# An antibody Fv against a CASTOR ACT domain-containing protein

The target is a CASTOR ACT domain-containing protein from Actinomycetes, possibly a single domain of it: MPREYSVTITPQILRVLPGRHAIVAGRPSQGDEVAAFVDAPDDPTTVREARAGEETWRAISSHGSAHGLETAGMTASLLVPLAAADVGVFVTSTSRADLVHVAEAQLDLAVTALTEAGHVVER

The starting Fv, with each chain numbered sequentially: VH: EVQLVQSGPELKKPGASVKVSCKASGYNSTIHRVNWVRQAPGQGLEWMGWINAYIDQLTYADDFKGRFVFSLDTSVSTAYLQISSLKAEDTAVYYCERIAEYSNWGQGTLVTVSS VL: DIQVTQSPSSLSASVGDRVTITCITSTDVRKMLNWYQQKPGKVPKLLISGAYILQPGVPSRFSGSGSGTDFTLTISSLQPEDVATYYCLQFLTTTSTFGQGTKVEIK

Predicted starting complex, target first:
């Protein structure tokens, strides 16, 4: 049976951002260089500059796509190929772009999956 | 580095079929997305379409709907182009292009269709 | 559906000259345009992706610019090894279109 629905991959220009982050449970501590904080009551989560020895995550941005709520499938266009390549993600968004974190160890695999899906990735 | 090796040149009569192969090799070679490009003698590049195994998608340019069939066997890292009911106007070099972080091109396969 | 027109169809320039090749698309393709080089007797090679992103190993004399419908490939100082036909390719959605090509020769 064919699938009931599908996701069309809309090509985007993506950029691997320079920051190296840790994704940690809990609220930010004093002195943290915080990139994001998700204030979930049962599972607050902080994205901050990684410290020595921590697992490092890298952000991939769809910067300047301006996809907002007007263009269907833009976020899915990023997540589908990453999932197909078995790349773990931490997904956030800004008002104008997606910001998808992948582990540093999987960055090359992530970039390959995104480019094979039709995206252009600028490192 | 990934290398693409295409099958050798073909000489066919009108009405026959041909199947061009495009095999990826090299360390960590995988082939999930392949573009097919045609170049008739003395002419420019024509985009024929693509197959993408990541998203289970297959797209043909309008001029290549019907007699042209793309397929991909990921277990042997080989893409295929099959052309049925060959016409003289199908005489061309056929290229495969694998797109990942970098673009790699096969060496091209000349298909000649003549009586 | 999306038409791509390159200009000029051919050009001849001296070593060291600045060379400019343009592509015009029939609709807004954002920055979804690639540039390819095909040297005589050779297979095509991707030079620039996403209108401006120079591919590894491509000399810095090559650059791309533009967005929307008007795109430019520039060779800042033409070299003998740059003799080739150059093509642009739009890839806004699932289908792509090559321009007809621009043949570059040395005087």
């Amino acid at each position: 049976m064919p699938r009931e629905y599908s996701v069309t991959i809309t090509p985007q220009i993506l950029r691997v951002l320079p920051g190296r982050h840790a994704i940690v449970a809990g609220r930010p501590s004093q002195g943290d260089e915080v990139a994001a904080f998700v204030d979930a009551p049962d599972d607050p989560t902080t994205v901050r500059e990684a410290r020595a020895g921590e697992e490092t995550w890298r952000a991939i941005s769809s910067h300047g796509s301006a996809h907002g709520l007007e263009t269907a499938g833009m976020t899915a266009s990023l997540l589908v190929p990453l999932a197909a390549a078995d790349v773990g993600v931490f997904v956030t968004s800004t008002s104008r772009a997606d910001l998808v974190h992948v582990a540093e160890a999987q960055l090359d695999l992530a970039v390959t999956a995104l480019t094979e899906a039709g995206h252009v990735v600028e490192r | 580095e990934v290398q693409l090796v295409q099958s050798g040149p073909e000489l066919k009569k009108p009405g026959a079929s041909v199947k061009v192969s495009c095999k990826a090799s090299g360390y960590n070679s995988t082939i999930h997305r392949v573009n097919w490009v045609r170049q008739a003698p003395g002419q420019g590049l024509e985009w024929m379409g693509w197959i993408n195994a990541y998203i289970d998608q297959l797209t043909y340019a309008d001029d290549f709907k019907g007699r042209f069939v793309f397929s991909l066997d990921t277990s042997v890292s080989t893409a295929y182009l099959q052309i049925s009911s060959l016409k003289a106007e199908d005489t061309a070099v056929y290229y495969c292009e694998r797109i990942a972080e970098y673009s790699n091109w096969g060496q091209g396969t000349l298909v000649t269709v003549s009586s | 559906d999306i038409q791509v027109t390159q200009s000029p169809s051919s050009l001849s320039a001296s070593v060291g000259d600045r060379v400019t090749i343009t592509c015009i698309t029939s609709t807004d393709v954002r920055k979804m345009l690639n540039w390819y080089q095909q040297k005589p007797g050779k297979v095509p090679k991707l030079l620039i992706s996403g209108a401006y992103i120079l591919q590894p190993g491509v000399p810095s004399r090559f650059s791309g610019s533009g967005s929307g419908t008007d795109f430019t490939l520039t060779i800042s100082s033409l070299q003998p090894e740059d003799v080739a036909t150059y093509y642009c390719l739009q890839f806004l959605t699932t289908t792509s279109t090559f321009g007809q090509g621009t043949k570059v020769e040395i005087k």

Every structure here is computed, and every verdict on binding is a prediction drawn from a modeled interface rather than a measurement.

## The heavy chain at the target helix

The first mutant tries heavy R98Y, and binding to the target rises, per the model. Heavy Arg98, in CDR-H3, forms a salt bridge with Glu116 on a target helix. Tyrosine gives up the charge but both hydrogen-bonds to the glutamate and packs against it, which may suit this spot better. Nearby, heavy Arg33 gains hydrogen bonds to the helix backbone, while heavy Tyr54 loses some packing. This mutant becomes the baseline, the best design so far.

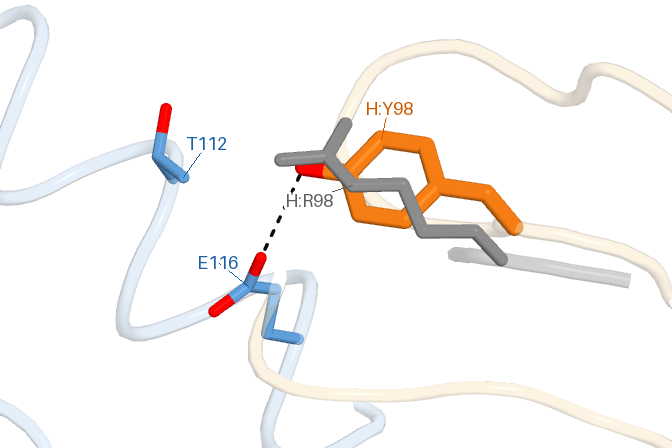
Heavy R98Y near target Thr112 and Glu116, with the old side chain gray, the new one orange and target residues blue. Throughout, dashed lines are the polar contacts of just the one model drawn; some don't hold up in repeat predictions, and the text doesn't count them.

When heavy N52Y is modeled, the complex is stabilized. In CDR-H2, heavy Asn52 hydrogen-bonds to the backbone of target Glu116, whereas the tyrosine lies against target Ile9 and Ala117. Covering these nonpolar side chains probably repays the lost bond. Heavy Arg33 also shifts its backbone bonding to target Ala117. The replacement joins the baseline.

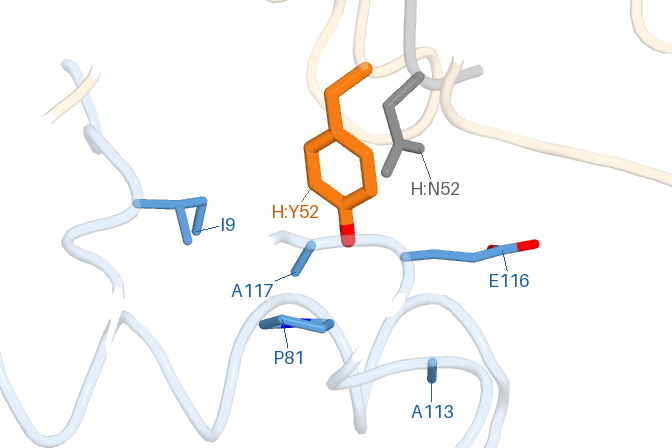
Heavy N52Y with target Ile9, Pro81, Ala113, Glu116 and Ala117.

## The light chain around target Pro11

Bearing light F91L, the binder is predicted to bind less strongly. Light Phe91, in CDR-L3, rests on target Pro11 and Val120, but leucine only grazes them and target Gly118. The broad ring seems needed to span the gap between the target's loop and strand, so phenylalanine stays.

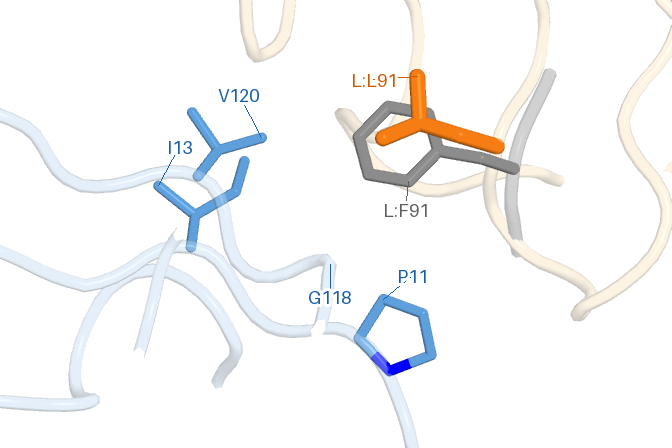
Light F91L with target Pro11, Ile13, Gly118 and Val120.

Introduced into CDR-L1, light M32I leaves predicted affinity about the same. Methionine and isoleucine both pack against target Pro11, Gln12 and Ile13, suggesting that this patch accepts either hydrophobic shape. The baseline keeps methionine.

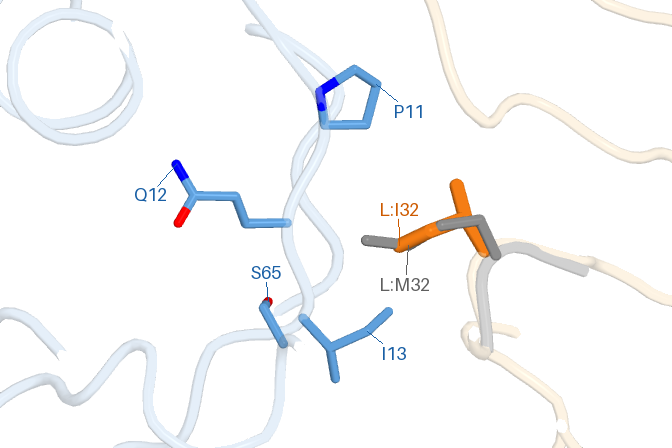
Light M32I with target Pro11, Gln12, Ile13 and Ser65.

## CDR-H3, CDR-H2 and the loops around them

The next mutant tries heavy Y98I, and modeled binding drops. Isoleucine is shorter than tyrosine and has no hydroxyl, so both the hydrogen bond and the packing with target Glu116 disappear. A new contact between light Thr94 and target Thr8 does not compensate. Heavy Tyr98 stays, apparently valuable for its reach and polar tip.

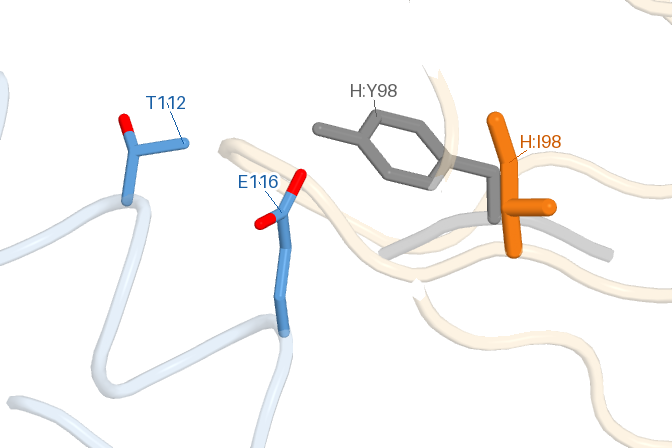
Heavy Y98I with target Thr112 and Glu116.

When heavy I55D/Y98L and light R30A/Y52V are modeled together, the complex is greatly destabilized. In the baseline, heavy Ile55 packs on target Ile9, heavy Tyr98 holds target Glu116, light Arg30 bonds to the backbone of target Ser65, and light Tyr52 bonds to and packs on target Glu122. The replacements remove those hydrogen-bonding groups and put a charge beside a nonpolar residue. No reliable pose emerges and the blame cannot be divided. None is kept.

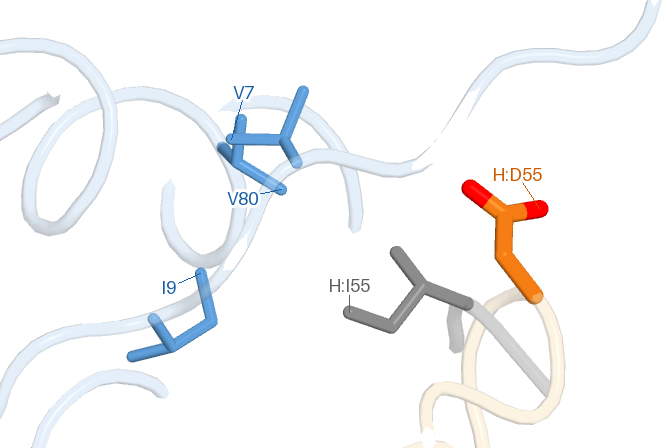
Heavy I55D with target Val7, Ile9 and Val80.

With light G50Y, the binder is expected to bind far less strongly. Light Gly50, in CDR-L2, sits just within reach of target Ile13 and Val120. A tyrosine there probably has no room, although the mutant cannot be placed on the target with enough certainty to confirm a clash. Glycine stays.

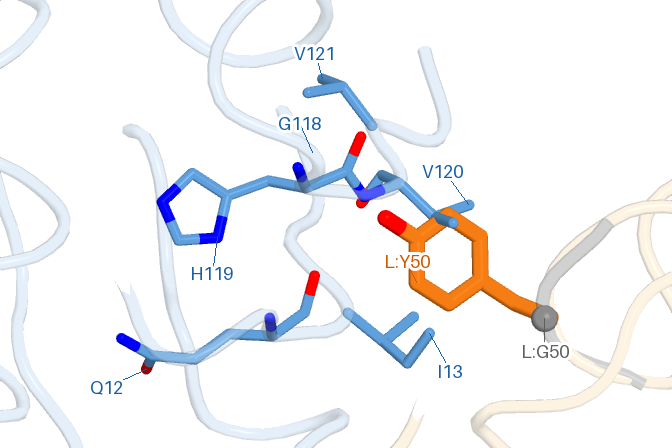
Light G50Y laid onto the baseline's pose, with target Gln12, Ile13 and Gly118 through Val121.

Introduced into CDR-H2, heavy Y52D severely compromises predicted affinity, and the model finds no dependable binding pose. Aspartate cannot cover target Ile9 and Ala117 as the ring does, and it would bring a negative charge near target Glu116. Either effect could contribute. The baseline keeps tyrosine.

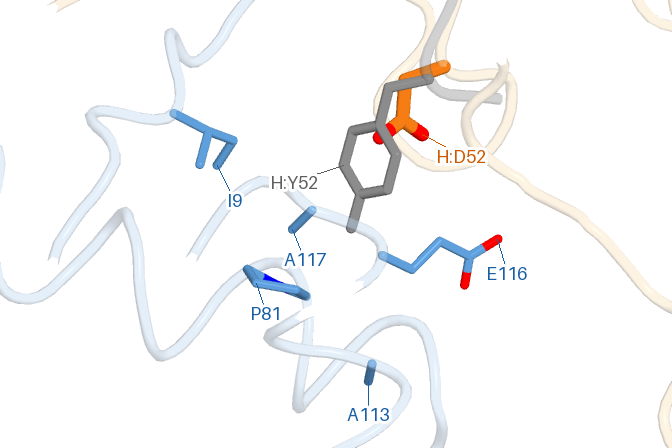
Heavy Y52D with target Ile9, Pro81, Ala113, Glu116 and Ala117.

Another mutant combines heavy R33I/Y52A/Y54F with light F91S, and binding falls steeply, per the model. It removes the rings of heavy Tyr52 and light Phe91, the side chain by which heavy Arg33 bonds to the target Ala117 backbone, and the hydroxyl of heavy Tyr54, which lies on target Ala84. Losing those rings is a plausible cause, given the single replacements above, but the pose is too uncertain to check. The baseline stands.

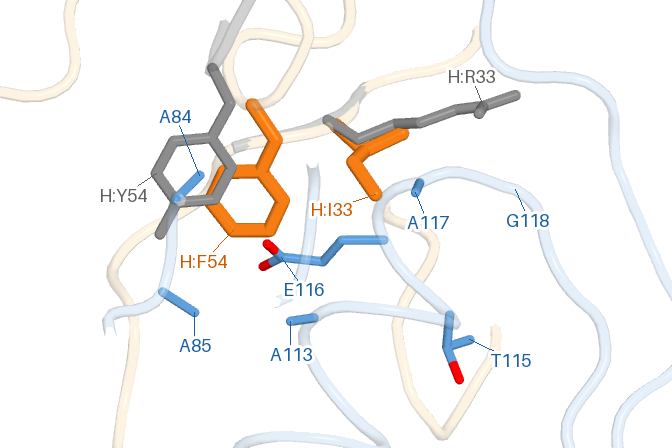
Heavy Y54F and R33I laid onto the baseline's pose, with target Ala84, Ala85, Ala113 and Thr115 through Gly118.

## CDR-L3 and CDR-H2 along the target's N-terminal loop

When light T93P is modeled, the complex is essentially unaffected. Threonine and proline alike only brush target Pro11, so little seems at stake. Heavy His32 and Arg33 gain backbone-mediated hydrogen bonds with target Glu116, without a clear benefit. The replacement is not adopted.

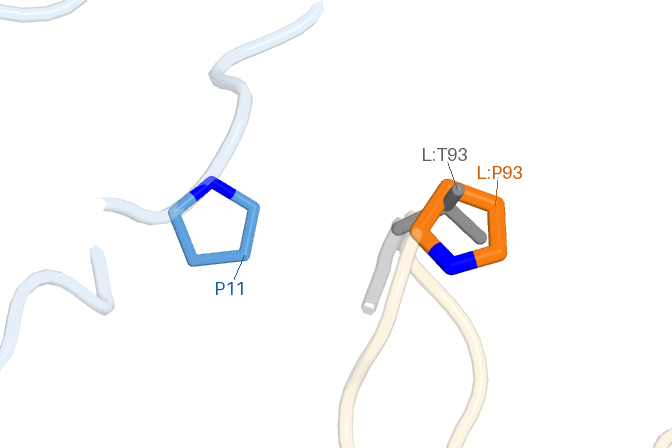
Light T93P with target Pro11.

Carrying heavy I55M and light L92Q, the binder is predicted to bind more strongly. Heavy Ile55 packs on target Ile9, while the longer, flexible methionine reaches target Val80. Light residue 92 stays marginal, with leucine skimming target Pro11 and glutamine skimming Thr10 as well.

Elsewhere, heavy Gln57 bonds to the target Val7 backbone, the heavy His32 backbone bonds to target Glu116, and light Arg30 moves from the backbone of target Ser65 to that of Pro11. Heavy Tyr52 lets go of target Ile9. Neither replacement is tested alone, so they share the credit and both enter the baseline.

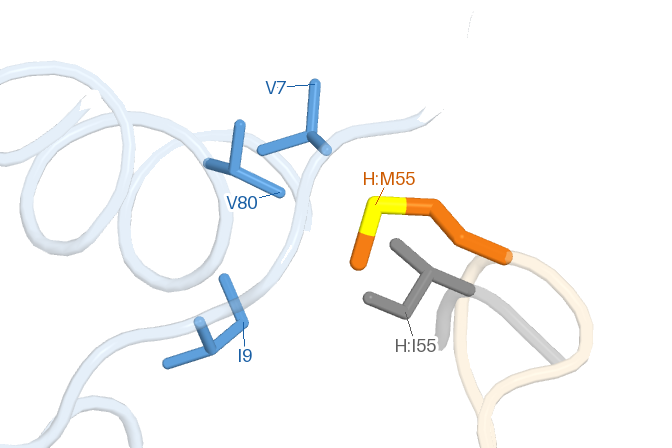
Heavy I55M with target Val7, Ile9 and Val80.

## CDR-H1 beside target Glu116

Introduced on its own, heavy R33T roughly conserves predicted affinity. Arginine bonds to the backbones of target Glu116 and Ala117, while threonine keeps only the bond and packing at Glu116. Heavy Gln57 loses its bond too, but heavy Trp50 now packs on target Ala117, and heavy Met55 on target Val7 and Ile9. The gains and losses appear to cancel, and the baseline keeps arginine.

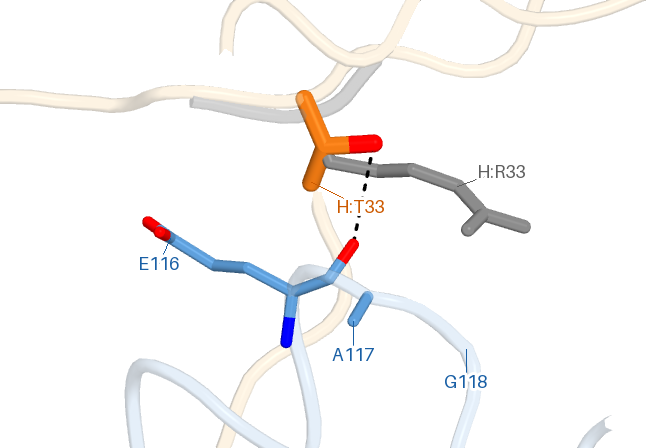
Heavy R33T with target Glu116, Ala117 and Gly118.

The next mutant tries heavy H32R/R33Y, and computed binding drops sharply. Heavy His32 packs against target Glu116 and hydrogen-bonds to it through both backbone and side chain, whereas arginine offers just a salt bridge. Heavy Tyr33 still packs on that glutamate but loses the bonds to the target backbone, and heavy Tyr52 slips from target Glu116 to Ile9. As at heavy position 98, a close fit may matter more than opposite charge, though these replacements cannot be separated. Both are discarded.

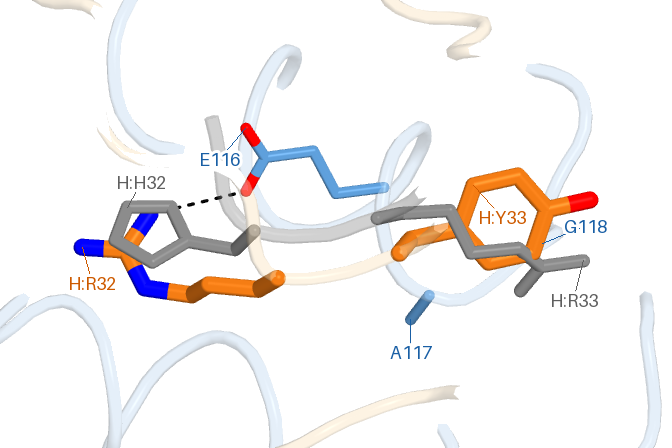
Heavy R33Y and H32R with target Glu116, Ala117 and Gly118.

When heavy R33T/Y54S/I99H and light T94P are modeled, the complex is stabilized. Heavy Thr33 retains packing on target Glu116 without arginine's hydrogen bonds. Heavy Ser54 and His99 only graze target Ala84 and Thr115, respectively, where tyrosine and isoleucine packed. Light Pro94 gives up threonine's faint contact with target Thr8 and Ile9.

These losses do not explain the gain. It may come from neighbors settling in: heavy Trp50 on target Ala117, heavy Met55 on target Val7 and heavy Glu101 on target Val111, although light Ser49 leaves target Val120. Heavy R33T alone was neutral, so the credit goes to the combination, which becomes the baseline.

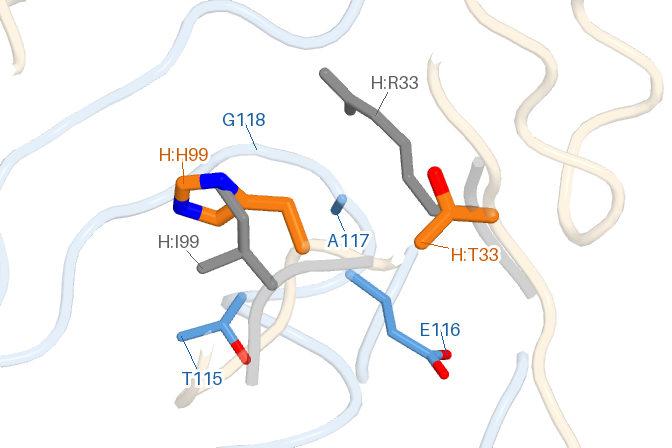
Heavy R33T and I99H with target Thr115, Glu116, Ala117 and Gly118.

Bearing heavy T33R and light R30G, the binder is expected to bind less strongly. The restored heavy Arg33 regains its bonds to the target Glu116 and Ala117 backbones, but heavy Trp50 comes off Ala117. Light Gly30 cannot make arginine's bond to the target Pro11 backbone, and light Lys31 loses target Ile13. The earlier tie at heavy position 33 casts suspicion on the light-chain replacement, though it is never isolated. Neither is kept.

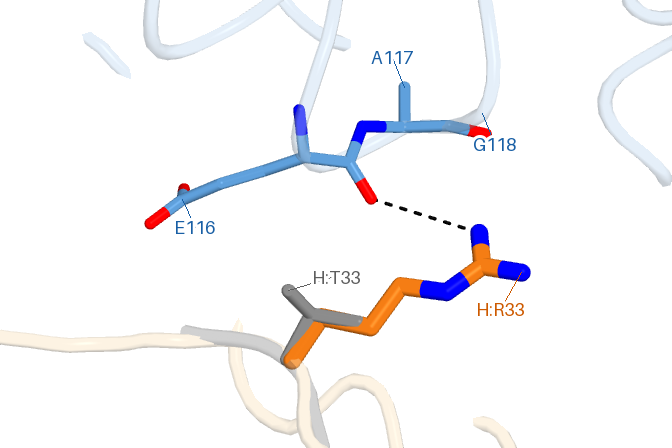
Heavy T33R with target Glu116, Ala117 and Gly118.

## The whole interface

The best design carries heavy R33T/N52Y/Y54S/I55M/R98Y/I99H and light L92Q/T94P. It is predicted to bind far better than the starting Fv, with a confidently modeled interface.

Its sequence is: VH: EVQLVQSGPELKKPGASVKVSCKASGYNSTIHTVNWVRQAPGQGLEWMGWIYASMDQLTYADDFKGRFVFSLDTSVSTAYLQISSLKAEDTAVYYCEYHAEYSNWGQGTLVTVSS VL: DIQVTQSPSSLSASVGDRVTITCITSTDVRKMLNWYQQKPGKVPKLLISGAYILQPGVPSRFSGSGSGTDFTLTISSLQPEDVATYYCLQFQTPTSTFGQGTKVEIK

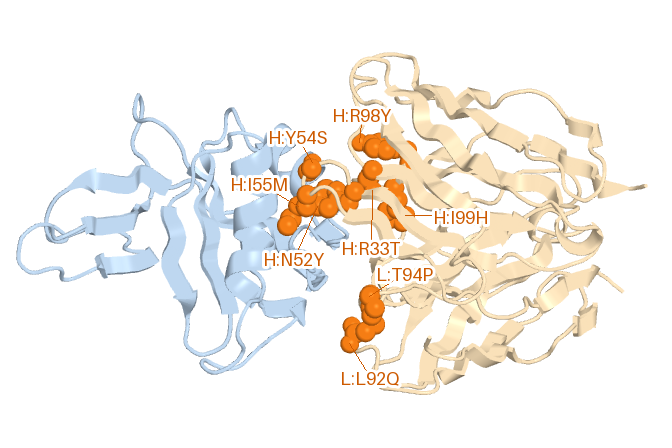
The final complex, with the target pale blue, the binder pale orange and side chains that differ from the start as orange spheres.

## What the target wants

The predictions favor surrounding target Glu116 with side chains that both pack and hydrogen-bond, namely heavy His32 and Tyr98. Heavy position 33 can be threonine or arginine. The neighboring nonpolar surface suits an aromatic heavy Tyr52 beside Trp50 on target Ala117, and a flexible hydrophobe such as heavy Met55 across target Val7, Ile9 and Val80. Heavy Glu101, never varied, adds a salt bridge to target Arg123.

On the light chain, they favor a ring at position 91 over target Pro11 and Val120, methionine or isoleucine at 32, and glycine at 50. Light Arg30 is probably worth keeping for its bond to the target backbone.

The models argue against a short aliphatic residue at heavy 98, an acid at heavy 52, a smaller side chain at light 91 and a bulky one at light 50. They also caution against giving up a close, hydrogen-bonded fit around target Glu116 merely to pair charges with it.